# Nanobody design against a phage gp6-like head-tail connector protein

The target is the phage gp6-like head-tail connector protein from Endozoicomonas montiporae.

Target sequence: MQFLTLDQIKQQLRIELDNTDEDSYLELIGSAAESAVESYLNRSLYADEVPDDDSTGLVIKNHIQMAMLLIVTDFHENRCDTAEQTERTVPPLAERLLSAHRIINL

Starting nanobody, numbered sequentially along the chain: QVQLVESGGGLVQAGGSLRLSCAASGRTSDILVMGWFRQAPGKERDIVAAIDLKYGETYYADSVKGRFTISRDNAKNTVYLQMNSLKPEDTAVYYCNAISIDPLIFRLTNSWGQGTQVTVSS

Here is the predicted structure of the unmutated complex.
Amino acid sequence: MQFLTLDQIKQQLRIELDNTDEDSYLELIGSAAESAVESYLNRSLYADEVPDDDSTGLVIKNHIQMAMLLIVTDFHENRCDTAEQTERTVPPLAERLLSAHRIINL
Amino acid sequence: QVQLVESGGGLVQAGGSLRLSCAASGRTSDILVMGWFRQAPGKERDIVAAIDLKYGETYYADSVKGRFTISRDNAKNTVYLQMNSLKPEDTAVYYCNAISIDPLIFRLTNSWGQGTQVTVSS
């Protein structure tokens, strides 16, 4: 994970911080959520500053992290679907938090 | 859509090794993360290992750290699980998993392979 921490995810999911039973799964879905947000925005995210050679980069903001955590919550609540393939619409609040930052290629 | 095909399972003695492969096809550019889960009879499906395809970060269950290694071959759209020092408790059906996104409609997809049996005899 580049932006989220396990502690943030556990706090979001109301998991005790010293409960490590799901750490590998939480890291998986956290990484998926981060990459999903970058893919939707069509921009790379940065913790501190955008490099000079990235004209479309974005410094991460709290509401972007909130959107990531909402996506993690959705994955965690629906984790055990054993169907061959499962599709899910991202939570509408997560999309609304992100849409103003999105770059759409024509 | 993403299709996943596992291979490399089998019967092996304790202390032995196996290498699992998972080949992805279809909309593979949409894949964010690939991983391996396992399910023993009467138990829940648990994560074994995963790899982030953007940054190459790897994640392991504590029970397999130091024994299993996940890796990828981007040219073949394939991830591997090298399983060393196998124990009878590693006996399970191993499933490949992929998490993908359609960025146009902001939809996430969770895809599973058919599973491959790994049996470790004592």

All structures and outcomes described here are computed predictions, plausible but untested by experiment.

## Step 1

L32H/F106M/T109H is predicted to bind worse than the starting design, which remains the template. In CDR1, His32 adds a hydrogen bond to target Ser35 but gives up leucine's contact with Ala36. In CDR3, Met106 keeps target Tyr40 and Val90, gaining a backbone bond to the latter, but loses Glu95 and Leu98. Binder His109 meets target Glu87 as threonine does. The reduced packing may outweigh the new bonds.

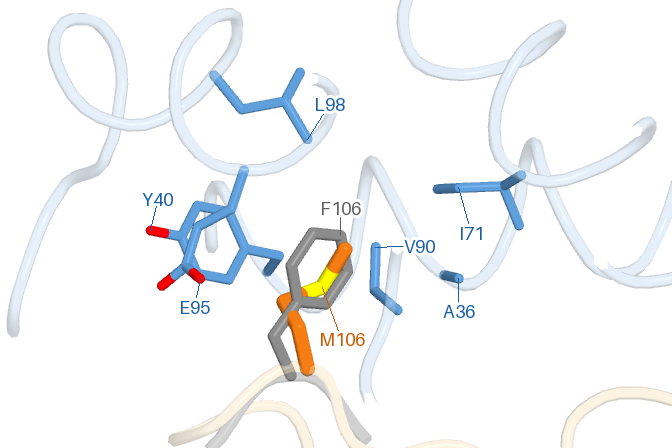
F106M, with the old side chain gray, the new one orange, and target residues including Tyr40, Val90 and Leu98 blue. Throughout, dashed lines are the polar contacts of just the one model drawn; the discussion ignores those that don't recur across predictions.

## Step 2

L32Y/F106Y/R107Y ranks far lower than the template. The variant cannot be placed reliably, so its contacts offer no explanation. The changes put hydroxyl-bearing rings at largely nonpolar contact sites and remove the charge that pairs binder Arg107 with target Glu87.

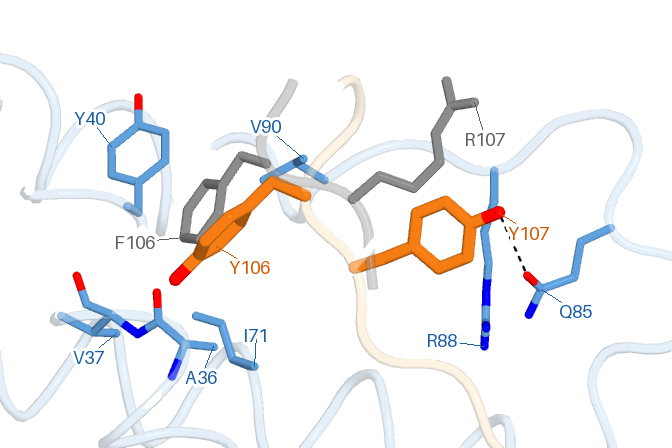
F106Y/R107Y with target Tyr40, Ile71, Arg88 and Val90.

## Step 3

L32R/L108M leaves predicted binding about the same and is not kept. Binder Arg32 still touches target Ser35 and trades Ala36 for a hydrogen bond to Ser39. In CDR3, Met108 retains target Phe75 and the backbone bond to Arg88 but loses Val90. Gains and losses appear to cancel.

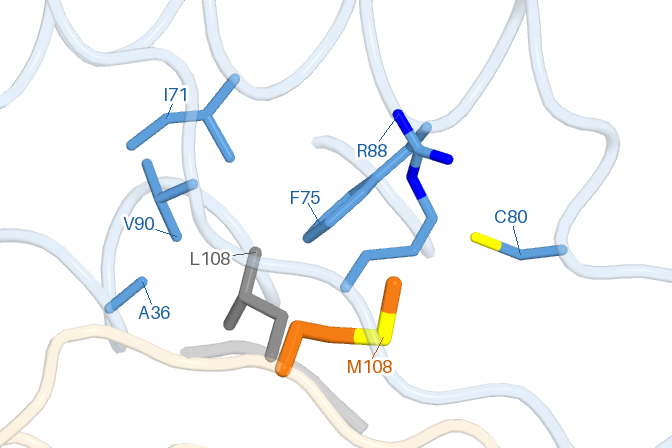
L108M near target Phe75, Arg88 and Val90.

## Step 4

P103R/F106I is predicted to improve binding and becomes the template. The nanobody shifts, and its Ile106 keeps target Tyr40 and Glu95 while exchanging Val90 and Leu98 for Val37 and Ile71. Binder Arg103 has no stable partner, whereas proline meets target Ser39 and Arg102. A compact, branched side chain may suit the hydrophobic pocket better, though removing proline could also let CDR3 settle differently.

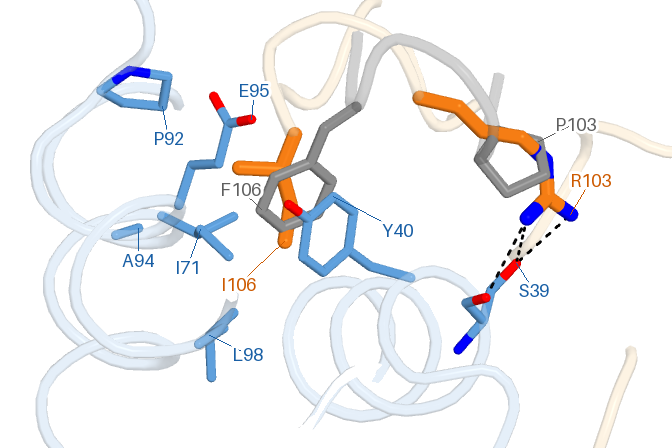
P103R/F106I with target Ser39, Tyr40, Ile71 and Glu95.

## Step 5

L32H/D52H/T109Y is expected to enhance affinity, and all three changes are carried forward. Binder His32 trades contact with target Ala36 for a hydrogen bond to Ser35. In CDR2, His52 bonds to target Ser31 and Ser35, as aspartate does, and also rests against Ser31. Imidazole rings plausibly suit these serines by combining hydrogen bonding with packing.

In CDR3, Tyr109 reaches target Thr82 and Ala83, where threonine only grazes Phe75. L32H also appears in the lower-ranked step 1, so it cannot be credited alone.

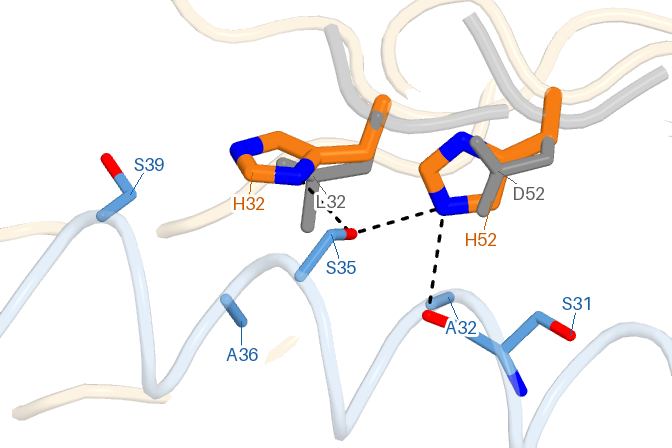
L32H/D52H beside target Ser31, Ala32 and Ser35.

## Step 6

H52M/I101L/R107H is predicted to impair binding. Binder Met52 lies against target Ser31 and Ala32 without histidine's hydrogen bonds. In the template, binder Arg107 now forms a salt bridge with target Asp74; His107 replaces it with a hydrogen bond and a contact with Val90. CDR3 position 101 touches target Ala36 either way, so the lost polar interactions are the likelier cost.

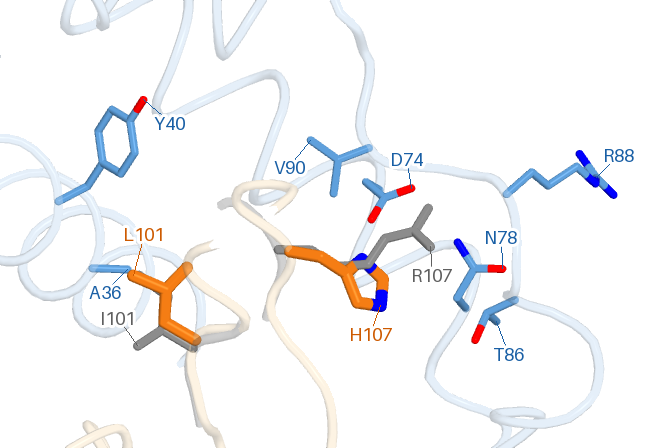
I101L/R107H with target Ala36, Asp74 and Val90.

## Step 7

With V33G/L108V, the design ranks lower. In CDR1, glycine gives up most of Val33's contact with target Leu28 and Ala32. Binder Leu108 sits among target Ala32, Ala33, Ile71 and Phe75, and the shorter valine misses Ala33. The pose moves, taking binder His32 away from target Ser35. Trimming these side chains probably leaves the nonpolar surface underfilled.

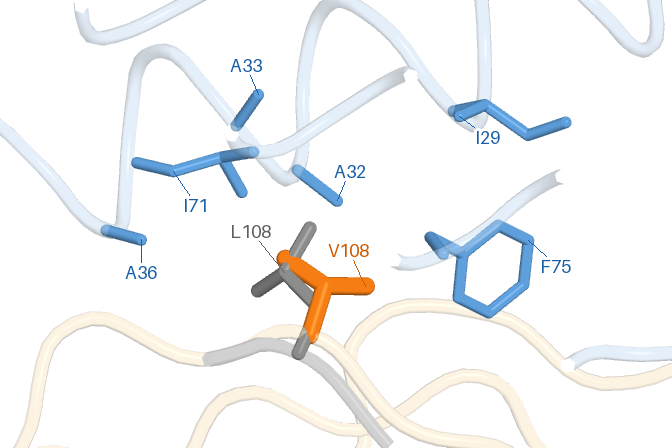
L108V among target Ala32, Ala33, Ile71 and Phe75.

## Step 8

Y55R/I99S/R107E is predicted to bind far worse, and no dependable complex emerges. In the template, CDR2 Tyr55 hydrogen-bonds to target Ser35 and Glu38, while CDR3 Ile99 covers target Leu28 and Phe75. The variant discards both side chains and would put a negative charge near target Asp74. Any of these changes could be responsible.

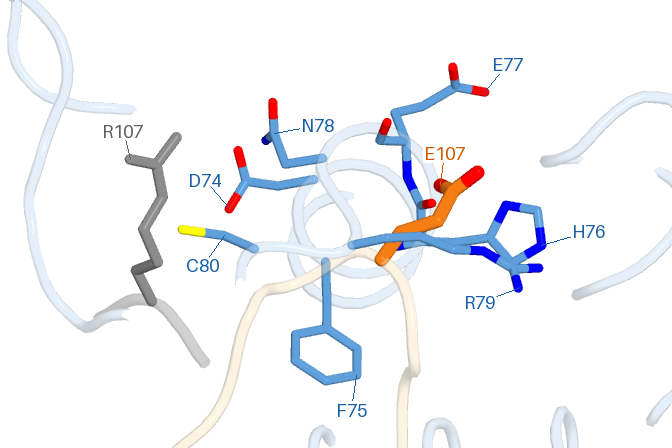
R107E, with the variant laid onto the earlier design's pose, near target Asp74 and Phe75.

## Step 9

R103M/R107Y/N110Y is expected to reduce affinity sharply. In CDR3, Tyr110 keeps target Phe75 but loses asparagine's hydrogen bonds to the Cys80 backbone. Binder Tyr107 leaves target Asp74 for the loop from Glu87 to Thr89, and binder position 103 contributes little before or after. The accompanying shift pulls binder Ile106 off target Val37 and Ile71, which may be the larger cost.

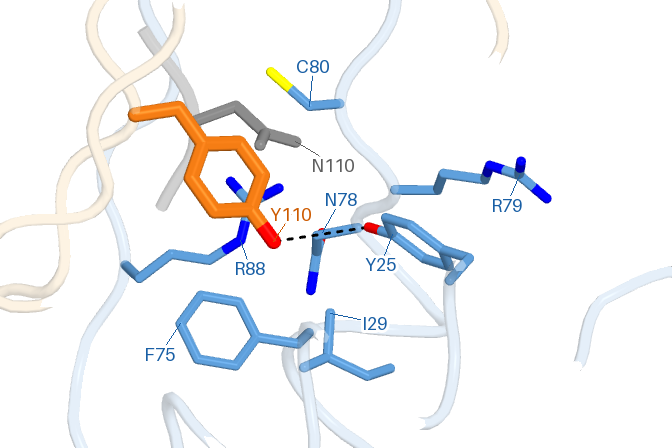
N110Y with target Phe75, Arg79 and Cys80.

## Step 10

R107T/L108V ranks far below the template. Binder Thr107 touches target Glu87 in place of the Asp74 salt bridge. In the altered pose, binder Val108 keeps target Phe75 and gains a backbone bond to Arg88, but loses Ala32, Ala33 and Ile71. Contacts with the target's loop seem a poor substitute for burial against its helices.

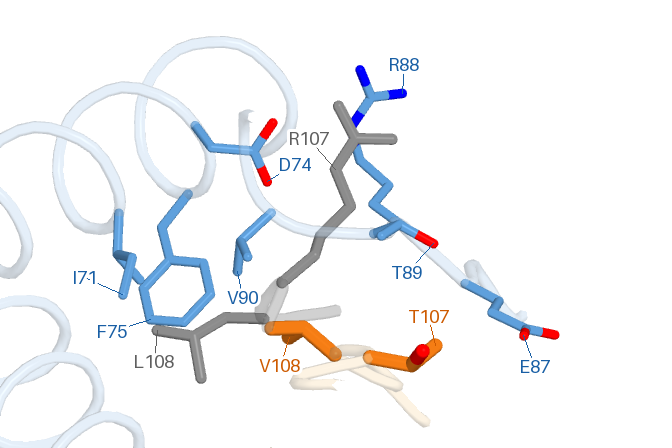
R107T/L108V with target Asp74, Phe75, Glu87 and Arg88.

## Step 11

H32I/I105S/Y109E is predicted to bind worse. Binder Ile32 spreads over target Ala32, Ser35 and Ala36, but its side chain cannot hydrogen-bond. In CDR3, Ser105 loses isoleucine's contact with target Pro92, and Glu109 loses tyrosine's contacts with target Thr82 and Ala83. The wider coverage in CDR1 apparently does not make up for these losses.

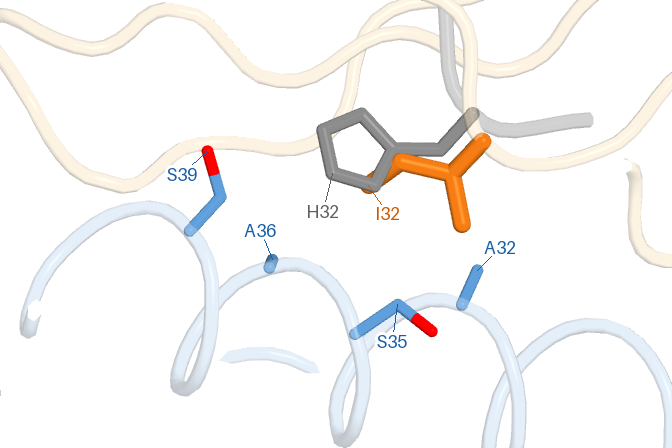
H32I beside target Ala32, Ser35 and Ala36.

## Step 12

A large drop in affinity is expected for H52E/E57Y/R107N. Binder Glu52 lacks histidine's bonds to target Ser31 and Ser35, and binder Asn107 bonds to target Glu87 instead of Asp74. In CDR2, Tyr57 trades a hydrogen bond to target Ser31 for contacts spanning Met1, Glu27 and Ser31. The nanobody also moves, separating its Val33 from target Leu28 and its framework Phe37 from target Tyr25, which suggests disruption well beyond the changed sites.

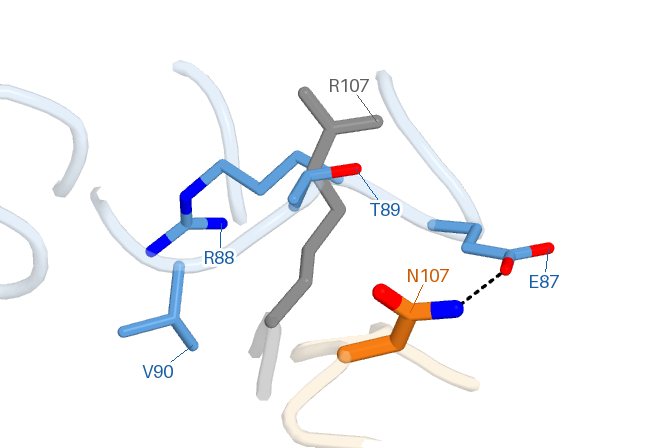
R107N, with the old binder laid onto the new pose, near target Glu87 and Arg88.

## Step 13

A50G/I99L/I105W ranks about level with the template and is not adopted. Binder Ile105 touches only target Pro92, whereas Trp105, in a shifted pose, fills the pocket lined by target Val37, Tyr40, Ile71 and Leu98. In CDR2, Gly50 nearly loses target Leu28, while binder Leu99 keeps target Phe75 and swaps Leu28 for Ile29. Tryptophan may add little because binder Ile106 already uses that pocket in the template, or uncovering target Leu28 may offset a gain.

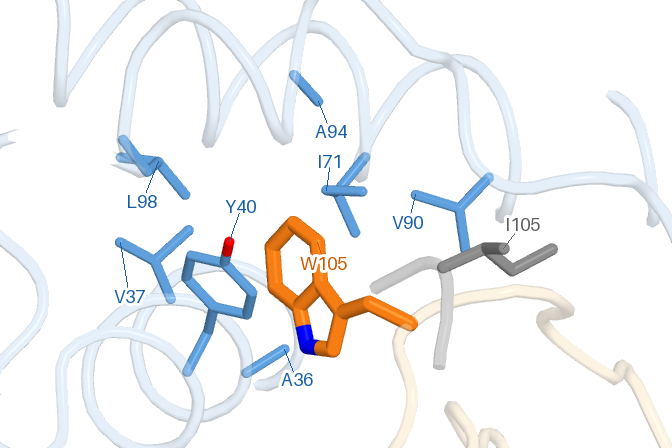
I105W among target Val37, Tyr40, Ile71 and Leu98.

## Step 14

L104M/Y109A is predicted to impair binding severely. CDR3 position 104 is peripheral with either side chain. Binder Ala109 meets target Glu87 instead of Thr82 and Ala83, and the pose changes, again drawing binder Ile106 away from target Val37 and Ile71. The tyrosine may help hold CDR3 in place, though its effect is not isolated.

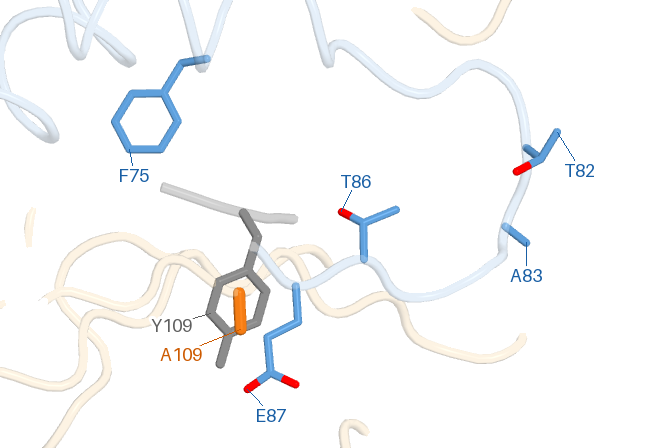
Y109A with target Thr82, Ala83 and Glu87.

## Step 15

Y55G/Y59H/R107D ranks much lower. Binder Gly55 forfeits tyrosine's packing and hydrogen bonds around target Ser35 and Glu38. Also in CDR2, His59 keeps target Glu27 but loses Leu28 and the bond to Ser31. Binder Asp107 lies against target Arg88 and cannot pair with Asp74. Stripping the tyrosines from CDR2 probably contributes to the decline.

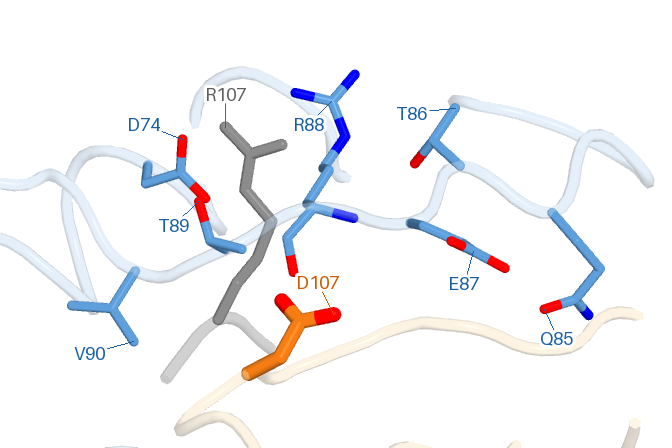
R107D near target Asp74, Glu87 and Arg88.

## Step 16

L108V/S111T is predicted to bind far worse. As in step 10, the pose shifts and binder Val108 leaves target Ala32, Ala33 and Ile71 while bonding to the Arg88 backbone. Binder Ile106 also loses target Ile71. CDR3 position 111 only skims the target in either form, making the shorter side chain at 108 the likelier cause.

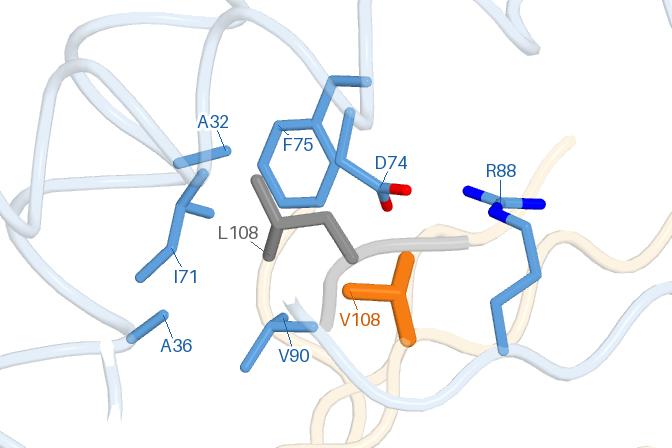
L108V with target Ala32, Ile71, Phe75 and Arg88.

## Step 17

I101V/L104F/R107G is expected to enhance affinity and becomes the template. The changed side chains explain little: binder Val101 keeps target Ala36, binder Phe104 stays marginal, and Gly107 gives up the salt bridge to target Asp74. Nearby, however, binder Ile106 gains target Ala36 and Val90, and the backbone of binder Arg103 bonds to target Arg102.

Glycine's flexibility may let its hydrophobic neighbours seat more fully. The salt bridge is dispensable here, so its loss alone is unlikely to explain the earlier results at binder position 107.

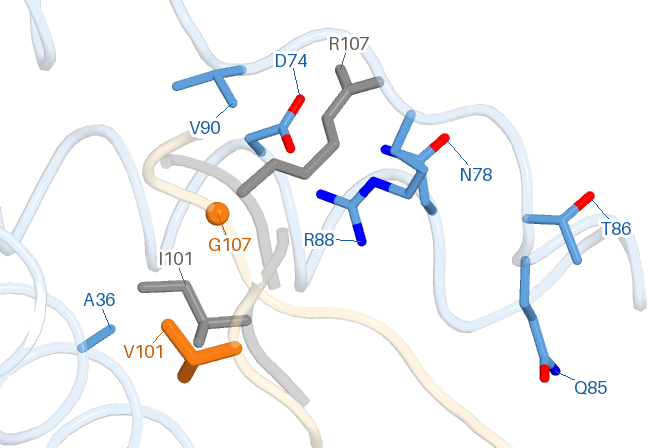
I101V/R107G with target Ala36, Asp74 and Val90.

## Step 18

Y55H/I106V/L108Y ranks far lower, with too uncertain a structure to assign contacts. Judging from the template, binder Val106 may underfill its pocket, Tyr108 may crowd target Ala32 and Ala33, and binder His55 may fall short of target Glu38.

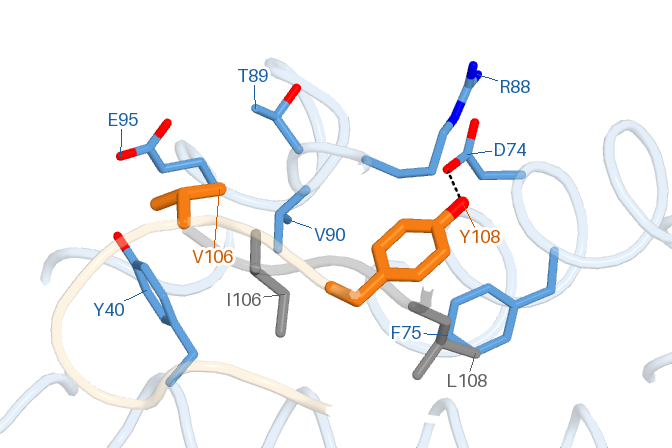
I106V/L108Y with target Tyr40, Phe75 and Val90.

## Step 19

I105F/S111Q is predicted to impair binding. Where binder Ile105 only brushes target Val90, Phe105 enters the pocket, and binder Ile106 loses target Ala36, Tyr40 and Ile71 to it. Binder Gln111 makes closer contact with target Gln85 than serine does. The ring appears to compete with a well-placed neighbour, so its contacts largely replace existing ones.

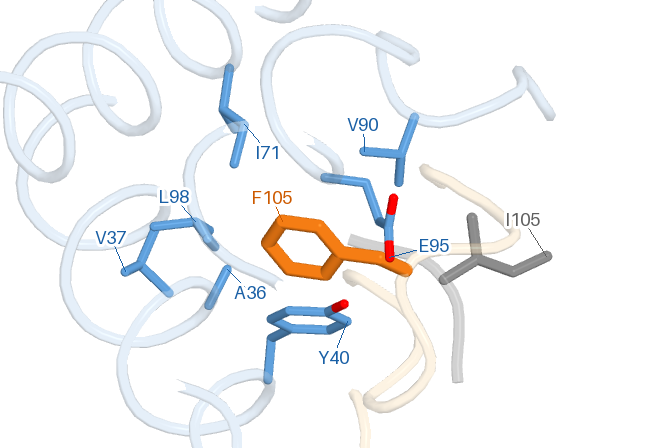
I105F among target Ala36, Tyr40, Ile71 and Leu98.

## The resulting design

The best design comes from step 17 and is predicted to bind far better than the start. It combines steps 4, 5 and 17 as L32H/D52H/I101V/P103R/L104F/F106I/R107G/T109Y.

Final sequence: QVQLVESGGGLVQAGGSLRLSCAASGRTSDIHVMGWFRQAPGKERDIVAAIHLKYGETYYADSVKGRFTISRDNAKNTVYLQMNSLKPEDTAVYYCNAISVDRFIIGLYNSWGQGTQVTVSS

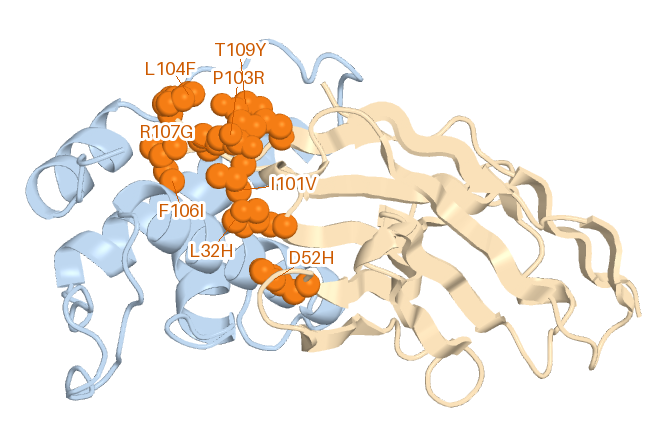
The final complex, with the target pale blue, the binder pale orange and side chains that differ from the start as orange spheres.

## What this target wants from a binder

The predictions favor aliphatic anchors in CDR3: Ile106 in the pocket around target Val37, Tyr40 and Ile71, and Leu108 against target Ala32, Ala33, Ile71 and Phe75. Binder Val33, Ala50, Tyr59 and Ile99 cover target Leu28, while framework Phe37 and Ile47 cover target Tyr25.

Along target Ser31, Ser35 and Glu38, they favor rings that can hydrogen-bond, supplied by binder His32, His52, Tyr55 and Tyr59. Binder Gly107 and Tyr109 may help position the anchors. Since every step combines changes, these individual preferences are inferences.

The predictions argue against valine or tyrosine at binder position 108, removing the CDR2 rings, thinning the cover over target Leu28, and adding an aromatic residue at binder position 105 that competes with Ile106. Above all, they disfavor changes that draw the CDR3 anchors off the target's helices in exchange for contacts with its Glu87–Val90 loop.